The target is a pilus assembly protein N-terminal domain-containing protein from an unclassified Mesorhizobium, possibly a single domain of it. Its site consists mostly of β-strands: an exposed strand edge and an adjoining face of hydrophobic and charged side chains.

Target sequence: SLHRVFIPVSQSATIQVNATLGDIVVGDEKIADAQPMTDKTLYIIGKSLGTTTVNLFSEDKRSLGTLQIEVGQDV

Starting 93-residue minibinder: SKDRRRKMGLDVEVRQQSPAEMFELLVAILRRYRHYKRRYRQQRREGGPEEDTAKLKRAIRRMRRFLYHIYEILKRGNINLYELEAFAAELRQ

The starting binder pairs a short strand with target residues Ser12 to Asn18, and lays its second and third helices across the face around target Met37, Tyr43 and Ile45. All structures and binding outcomes here are computer predictions, not measurements. Each round modifies the reference, the best design so far, and is compared with it.

Round 1, p.Arg32Val/p.Met63Gln, gives a predicted loss. Binder Arg32 lies against target Met37 and hydrogen-bonds to its backbone, whereas the short, nonpolar valine hardly reaches it. Binder residue 63 only grazes target Gln35 in either form, so position 32 is the likelier cause.

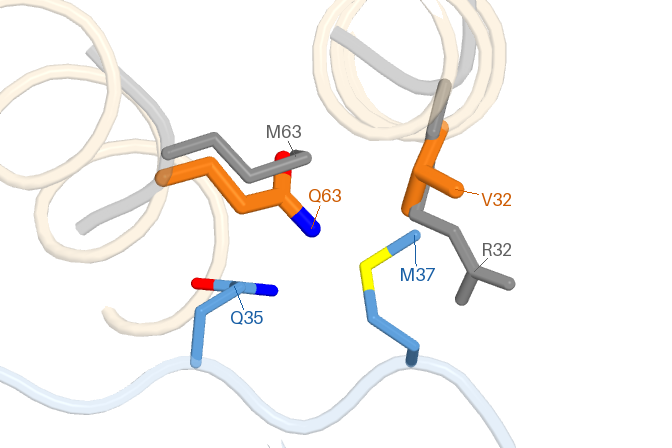
p.Arg32Val/p.Met63Gln beside target Gln35 and Met37, with old side chains gray, new ones orange and target residues blue. Each close-up shows one of several predicted models, with close polar atoms joined by dashes; the text goes by what most predictions agree on, which may be fewer bonds.

In round 2, p.Leu10Ala/p.Ala28Leu is predicted to be tolerated, with no real change, and the reference stays. In the binder's loop, Ala10 gives up leucine's contact with target Val17, but keeps the backbone hydrogen bond to target His3 and engages target Leu64. On the second helix, Leu28 rests on target Met37, which alanine only brushes. The two effects may be small or may offset each other.

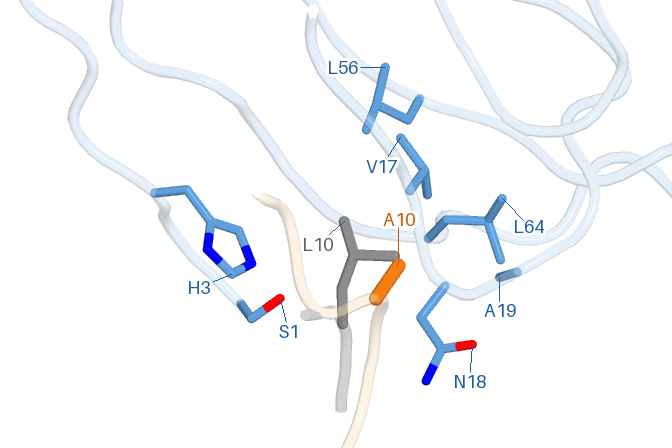
p.Leu10Ala among target His3, Val17, Asn18 and Leu64.

Round 3, p.Glu13Thr/p.Arg15Val, scores level with the reference and is not kept. These binder strand positions pair with target Gln16 and Thr14 through the backbone, and both pairings survive. Threonine and valine suit β-strands, but these side chains appear to matter little.

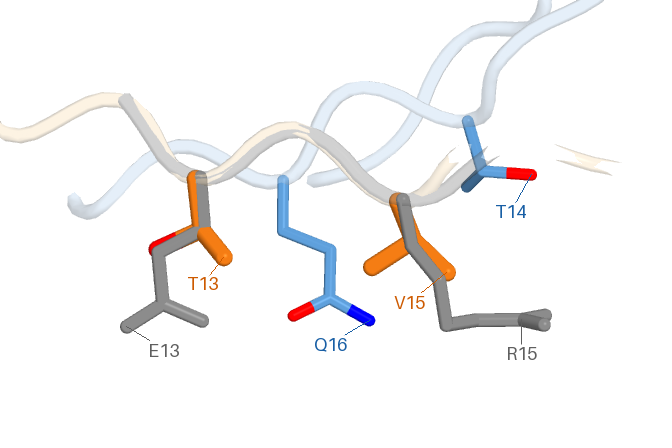
p.Glu13Thr/p.Arg15Val opposite target Thr14 and Gln16.

Round 4, p.Val14Phe/p.Arg65Met, brings a large predicted loss. Binder Val14 sits against target Val5 and Ile15, and phenylalanine extends that contact to target Ile7 and Ala13, possibly crowding the strand. On the third helix, neutral Met65 forfeits arginine's salt bridge to target Asp33 and its contact with target Glu29. Either substitution could be responsible.

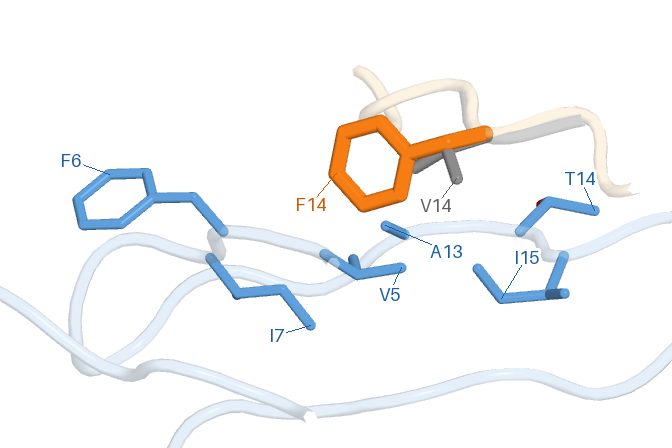
p.Val14Phe against target Val5, Ile7, Ala13 and Ile15.

The round 5 pair, p.Val12Arg/p.Glu13Lys, is expected to hurt. Binder Val12 nestles against target His3 and Leu67, and Glu13 pairs with target Gln16, but neither replacement holds a stable contact. Backbone bonds from binder residues 10 and 11 also go. A long, charged side chain in valine's partly hydrophobic seat may dislodge this end of the strand.

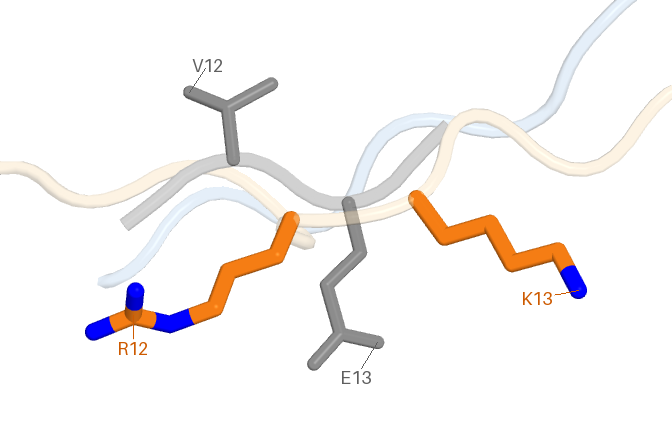
p.Val12Arg/p.Glu13Lys, with the old binder laid onto the new pose and no target residue near enough to draw.

In round 6, p.Arg65Ser/p.Phe66Leu scores far below the reference. Binder Ser65 hydrogen-bonds to target Lys47 but abandons the acidic Glu29 and Asp33. Binder Phe66 spans target Asp33, Ala34, Gln35, Tyr43 and Ile45, while the smaller leucine misses Ala34 and Tyr43. The missing charge and the missing ring are both plausible costs.

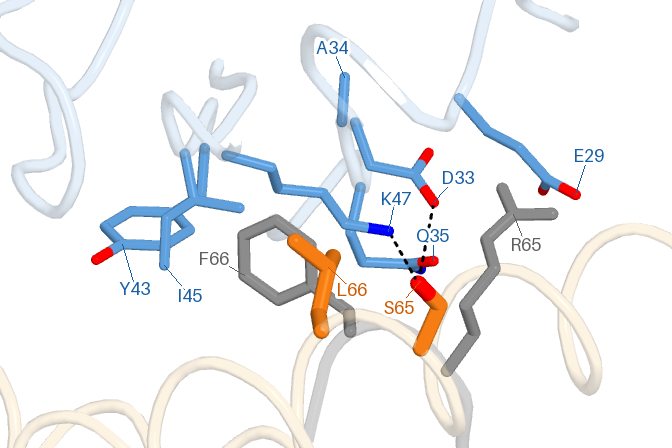
p.Arg65Ser/p.Phe66Leu facing target Glu29, Asp33, Tyr43, Ile45 and Lys47.

Round 7, p.Gln16His/p.Ala28Lys, yields a predicted gain and becomes the reference. Binder residue 16 trades its contacts with target Pro8 and Gln11 for a hydrogen bond to the backbone of target Phe6 and packing on Ala13. Binder Lys28 reaches much farther than alanine, laying its hydrocarbon stem on target Met37 and Tyr43 and hydrogen-bonding to the tyrosine. Either or both may supply the benefit.

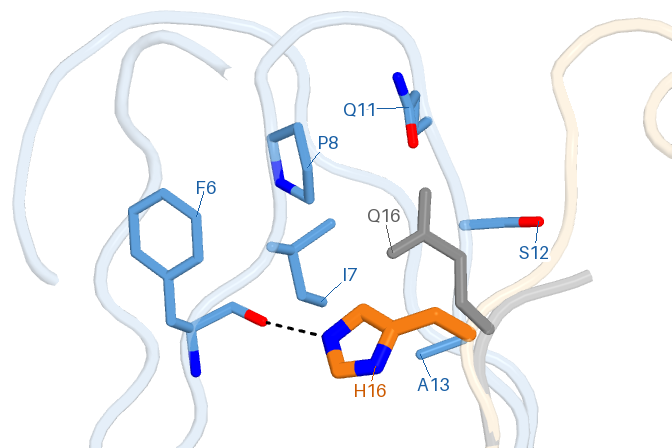
p.Gln16His near target Phe6, Pro8, Gln11 and Ala13.

Round 8, p.Arg62Lys/p.Glu72Met, is predicted to be damaging. Binder Arg62 forms a salt bridge with target Asp23, which lysine fails to keep despite its like charge, perhaps for want of reach. Binder Met72 cannot replace glutamate's salt bridge to target Lys47. The third helix thus loses a charge pair at each position, and their costs cannot be separated.

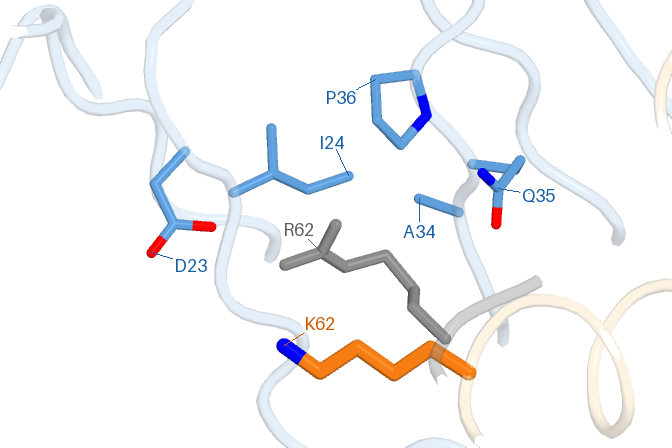
p.Arg62Lys beside target Asp23, Ile24 and Gln35.

With p.Leu10Gln/p.Glu72Gln, round 9 shows a predicted loss. Binder Leu10 touches target Val17 and Leu64 and bonds to His3 through its backbone, whereas polar glutamine makes no lasting contact. Binder Gln72 has glutamate's shape without its charge, and the salt bridge to target Lys47 fades to a faint touch. Both changes could contribute.

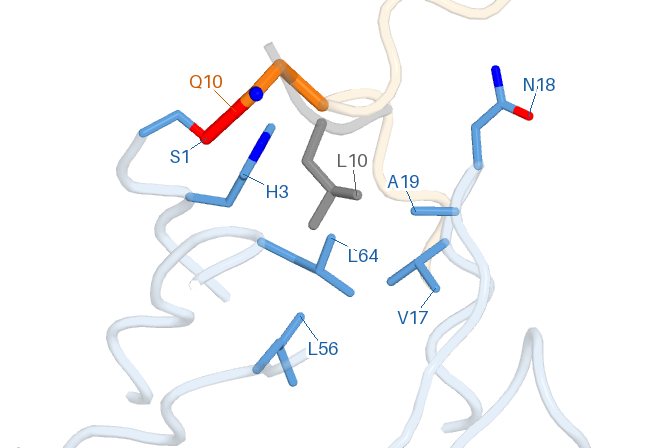
p.Leu10Gln near target His3, Val17 and Leu64.

Round 10, p.Val12Asp/p.Phe66Tyr, is expected to hurt badly. Binder Tyr66 retains all of phenylalanine's partners. Binder Asp12, however, leaves target His3 and Leu67, and neighboring backbone bonds break, much as in round 5. The contacts point to a charge at position 12 as the problem.

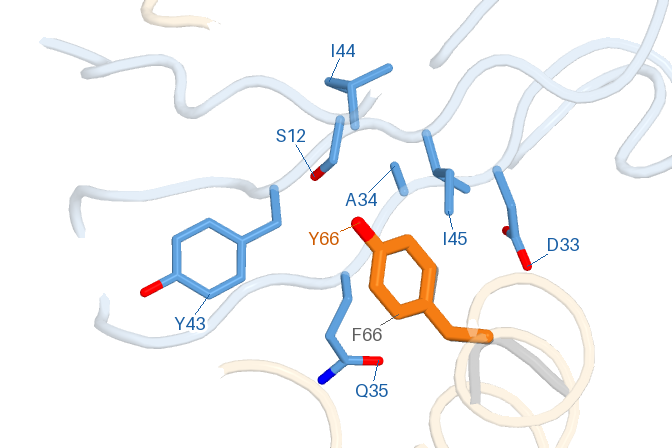
p.Phe66Tyr among target Asp33, Ala34, Gln35, Tyr43 and Ile45.

Round 11, p.Gln17Pro/p.Arg65Lys, scores well below the reference, a large drop. Binder Gln17 bonds to target Ser12 through both backbone and side chain. Proline, which has no amide hydrogen to donate, loses these bonds and merely leans on target Ser12 and Ala13. Binder Lys65 moves the salt bridge from target Asp33 to Glu29. Broken strand pairing is a likely cause, though the moved bridge may share the blame.

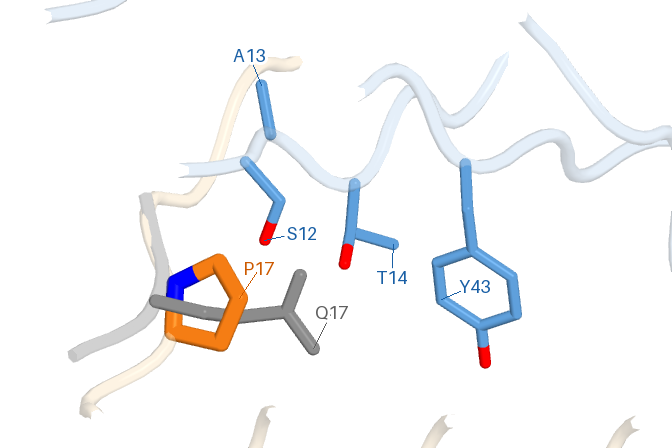
p.Gln17Pro next to target Ser12, Ala13 and Thr14.

In round 12, p.Leu10Ser/p.Val14Phe is predicted to be damaging. Binder Ser10, like glutamine before it, loses hold of target His3, Val17 and Leu64, suggesting that this position prefers a nonpolar residue. Binder Phe14 keeps target Ile15 but loses Val5, so extra bulk again brings no evident benefit.

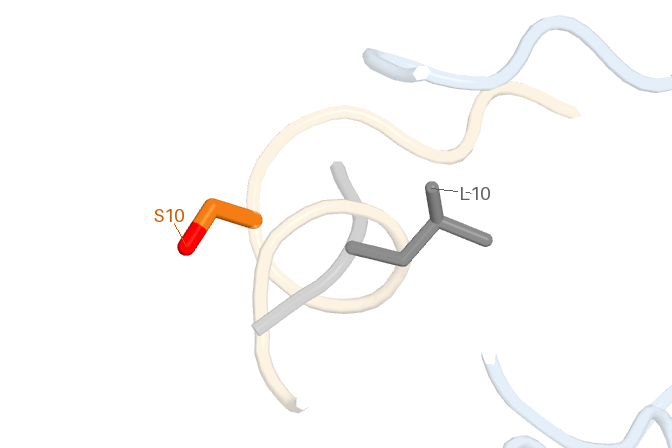
p.Leu10Ser, with the old binder laid onto the new pose and no target residue close enough to show.

Round 13, p.Glu13Phe/p.Arg65Asn, gives a predicted loss. Binder Phe13 preserves the backbone pairing with target Gln16. Short, neutral Asn65 drops the contact with target Glu29 and the salt bridge to Asp33. Since binder position 13 accepts threonine in round 3, removing Arg65 is the more probable cause.

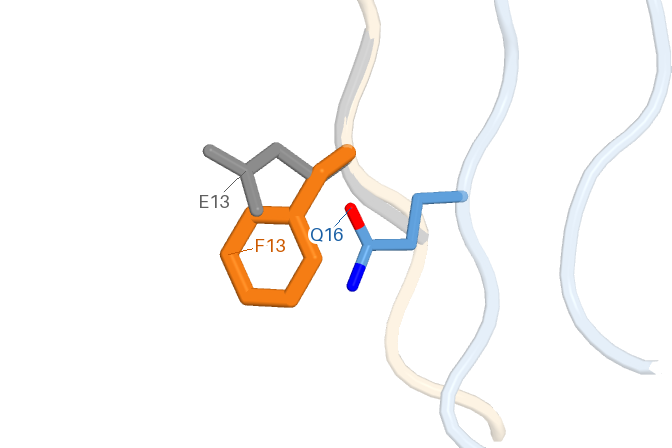
p.Glu13Phe opposite target Gln16.

For round 14, p.Leu25Tyr/p.Phe66Tyr is predicted to be tolerated, with neither gain nor loss, and is not adopted. Binder Tyr25 lies on target Tyr43 as leucine does, and Tyr66 again keeps the same partners. The apparent room for a hydroxyl at 66 strengthens the case against Asp12 in round 10.

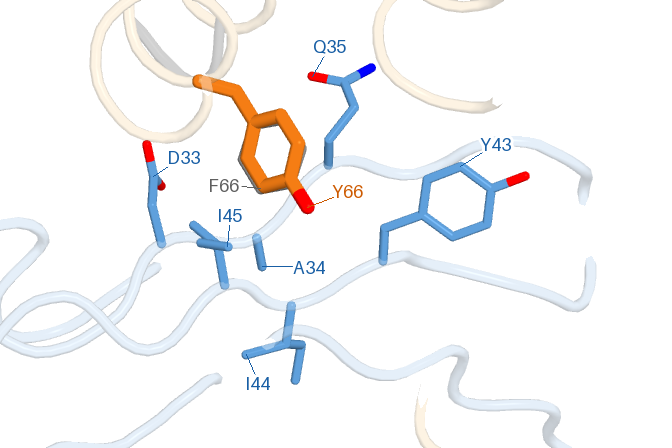
p.Phe66Tyr over target Asp33, Gln35, Tyr43 and Ile45.

Round 15, p.Arg6Gly/p.Glu13Ala, scores about the same as the reference, which stands. Binder residue 6, in the first helix, has no stable target contact before or after. Binder Ala13 still pairs with target Gln16, further evidence that this position works through its backbone.

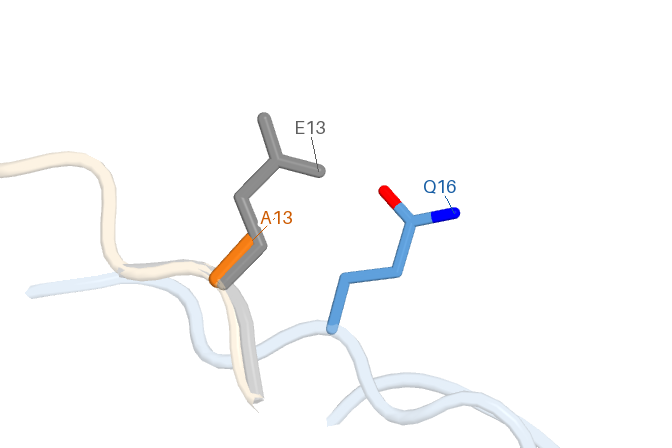
p.Glu13Ala across from target Gln16.

Round 16, p.Gln17Leu/p.His69Lys, is predicted to be advantageous and becomes the reference. Binder Leu17 gives up a side-chain hydrogen bond but, unlike proline, keeps the backbone pairing with target Ser12, and it also packs against target Ala13 and Tyr43. Binder Lys69 loses histidine's hydrogen bonds to target Lys47 and the Glu29 backbone, stays on Ile45, and forms salt bridges with Glu29 and Asp33. Added hydrophobic contact and a full positive charge at the acidic patch could each explain the gain.

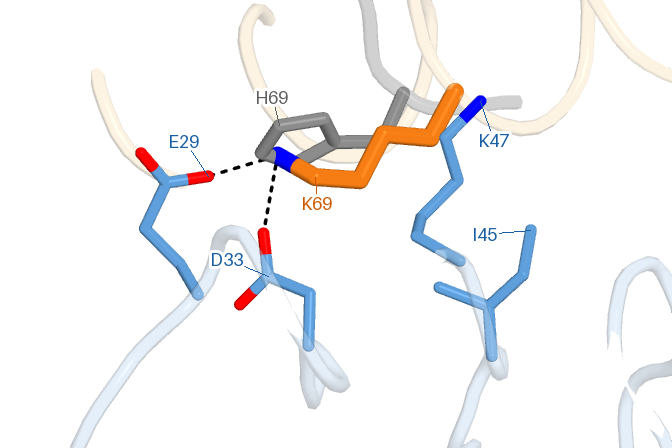
p.His69Lys among target Glu29, Asp33, Ile45 and Lys47.

In round 17, p.Asp3Arg/p.Arg32Phe leaves predicted binding essentially unchanged and is not retained. Binder residue 3 has no lasting target contact with either charge. Binder Phe32 loses the hydrogen bond to the backbone of target Met37 but still covers that residue. Set beside valine in round 1, this suggests that reaching Met37 matters more than the bond.

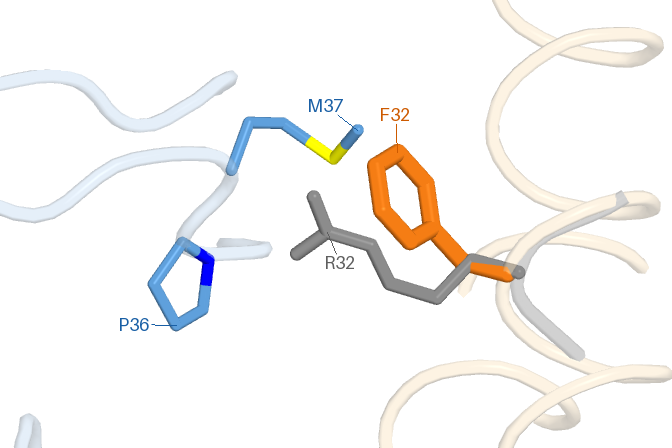
p.Arg32Phe beside target Pro36 and Met37.

The best design is the one from round 16, carrying p.Gln16His/p.Gln17Leu/p.Ala28Lys/p.His69Lys. It scores far above the start, and its interface is predicted with confidence. In this model, binder His16 and Lys28 keep their packing on target Ala13 and Met37, respectively, but not the hydrogen bonds seen in round 7.

Its sequence: SKDRRRKMGLDVEVRHLSPAEMFELLVKILRRYRHYKRRYRQQRREGGPEEDTAKLKRAIRRMRRFLYKIYEILKRGNINLYELEAFAAELRQ

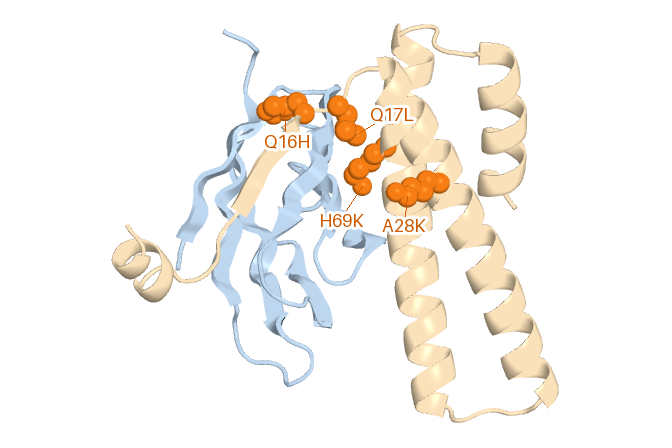
The whole final complex, with the target pale blue, the binder pale orange and side chains that differ from the start as orange spheres.

The predictions favor a binder that pairs with the target's edge from Ser12 to Asn18 and covers the adjoining face, although substitutions come in pairs, so single-position preferences remain inferences. Along the binder strand and its flanking loops, they favor a nonpolar residue at 10, valine at 12 and 14, histidine at 16, and leucine with its backbone pairing intact at 17. Positions 13 and 15 appear permissive.

On the binder helices, they favor side chains at 28 and 32 long enough to reach target Met37, and an aromatic ring at 66 over target Tyr43 and Ile45, supported by Leu25 and the unvaried Ile70 and Ile73. Around that patch they favor complementary charges: binder Arg62 for target Asp23, Arg65 and Lys69 for target Glu29 and Asp33, and Glu72 for target Lys47. The binder changes associated with predicted losses, and so best avoided, are polar residues at 10, charge at 12, phenylalanine at 14, proline at 17, smaller side chains at 32 or 66, neutralizing 72, and replacing Arg62 or Arg65, even with lysine.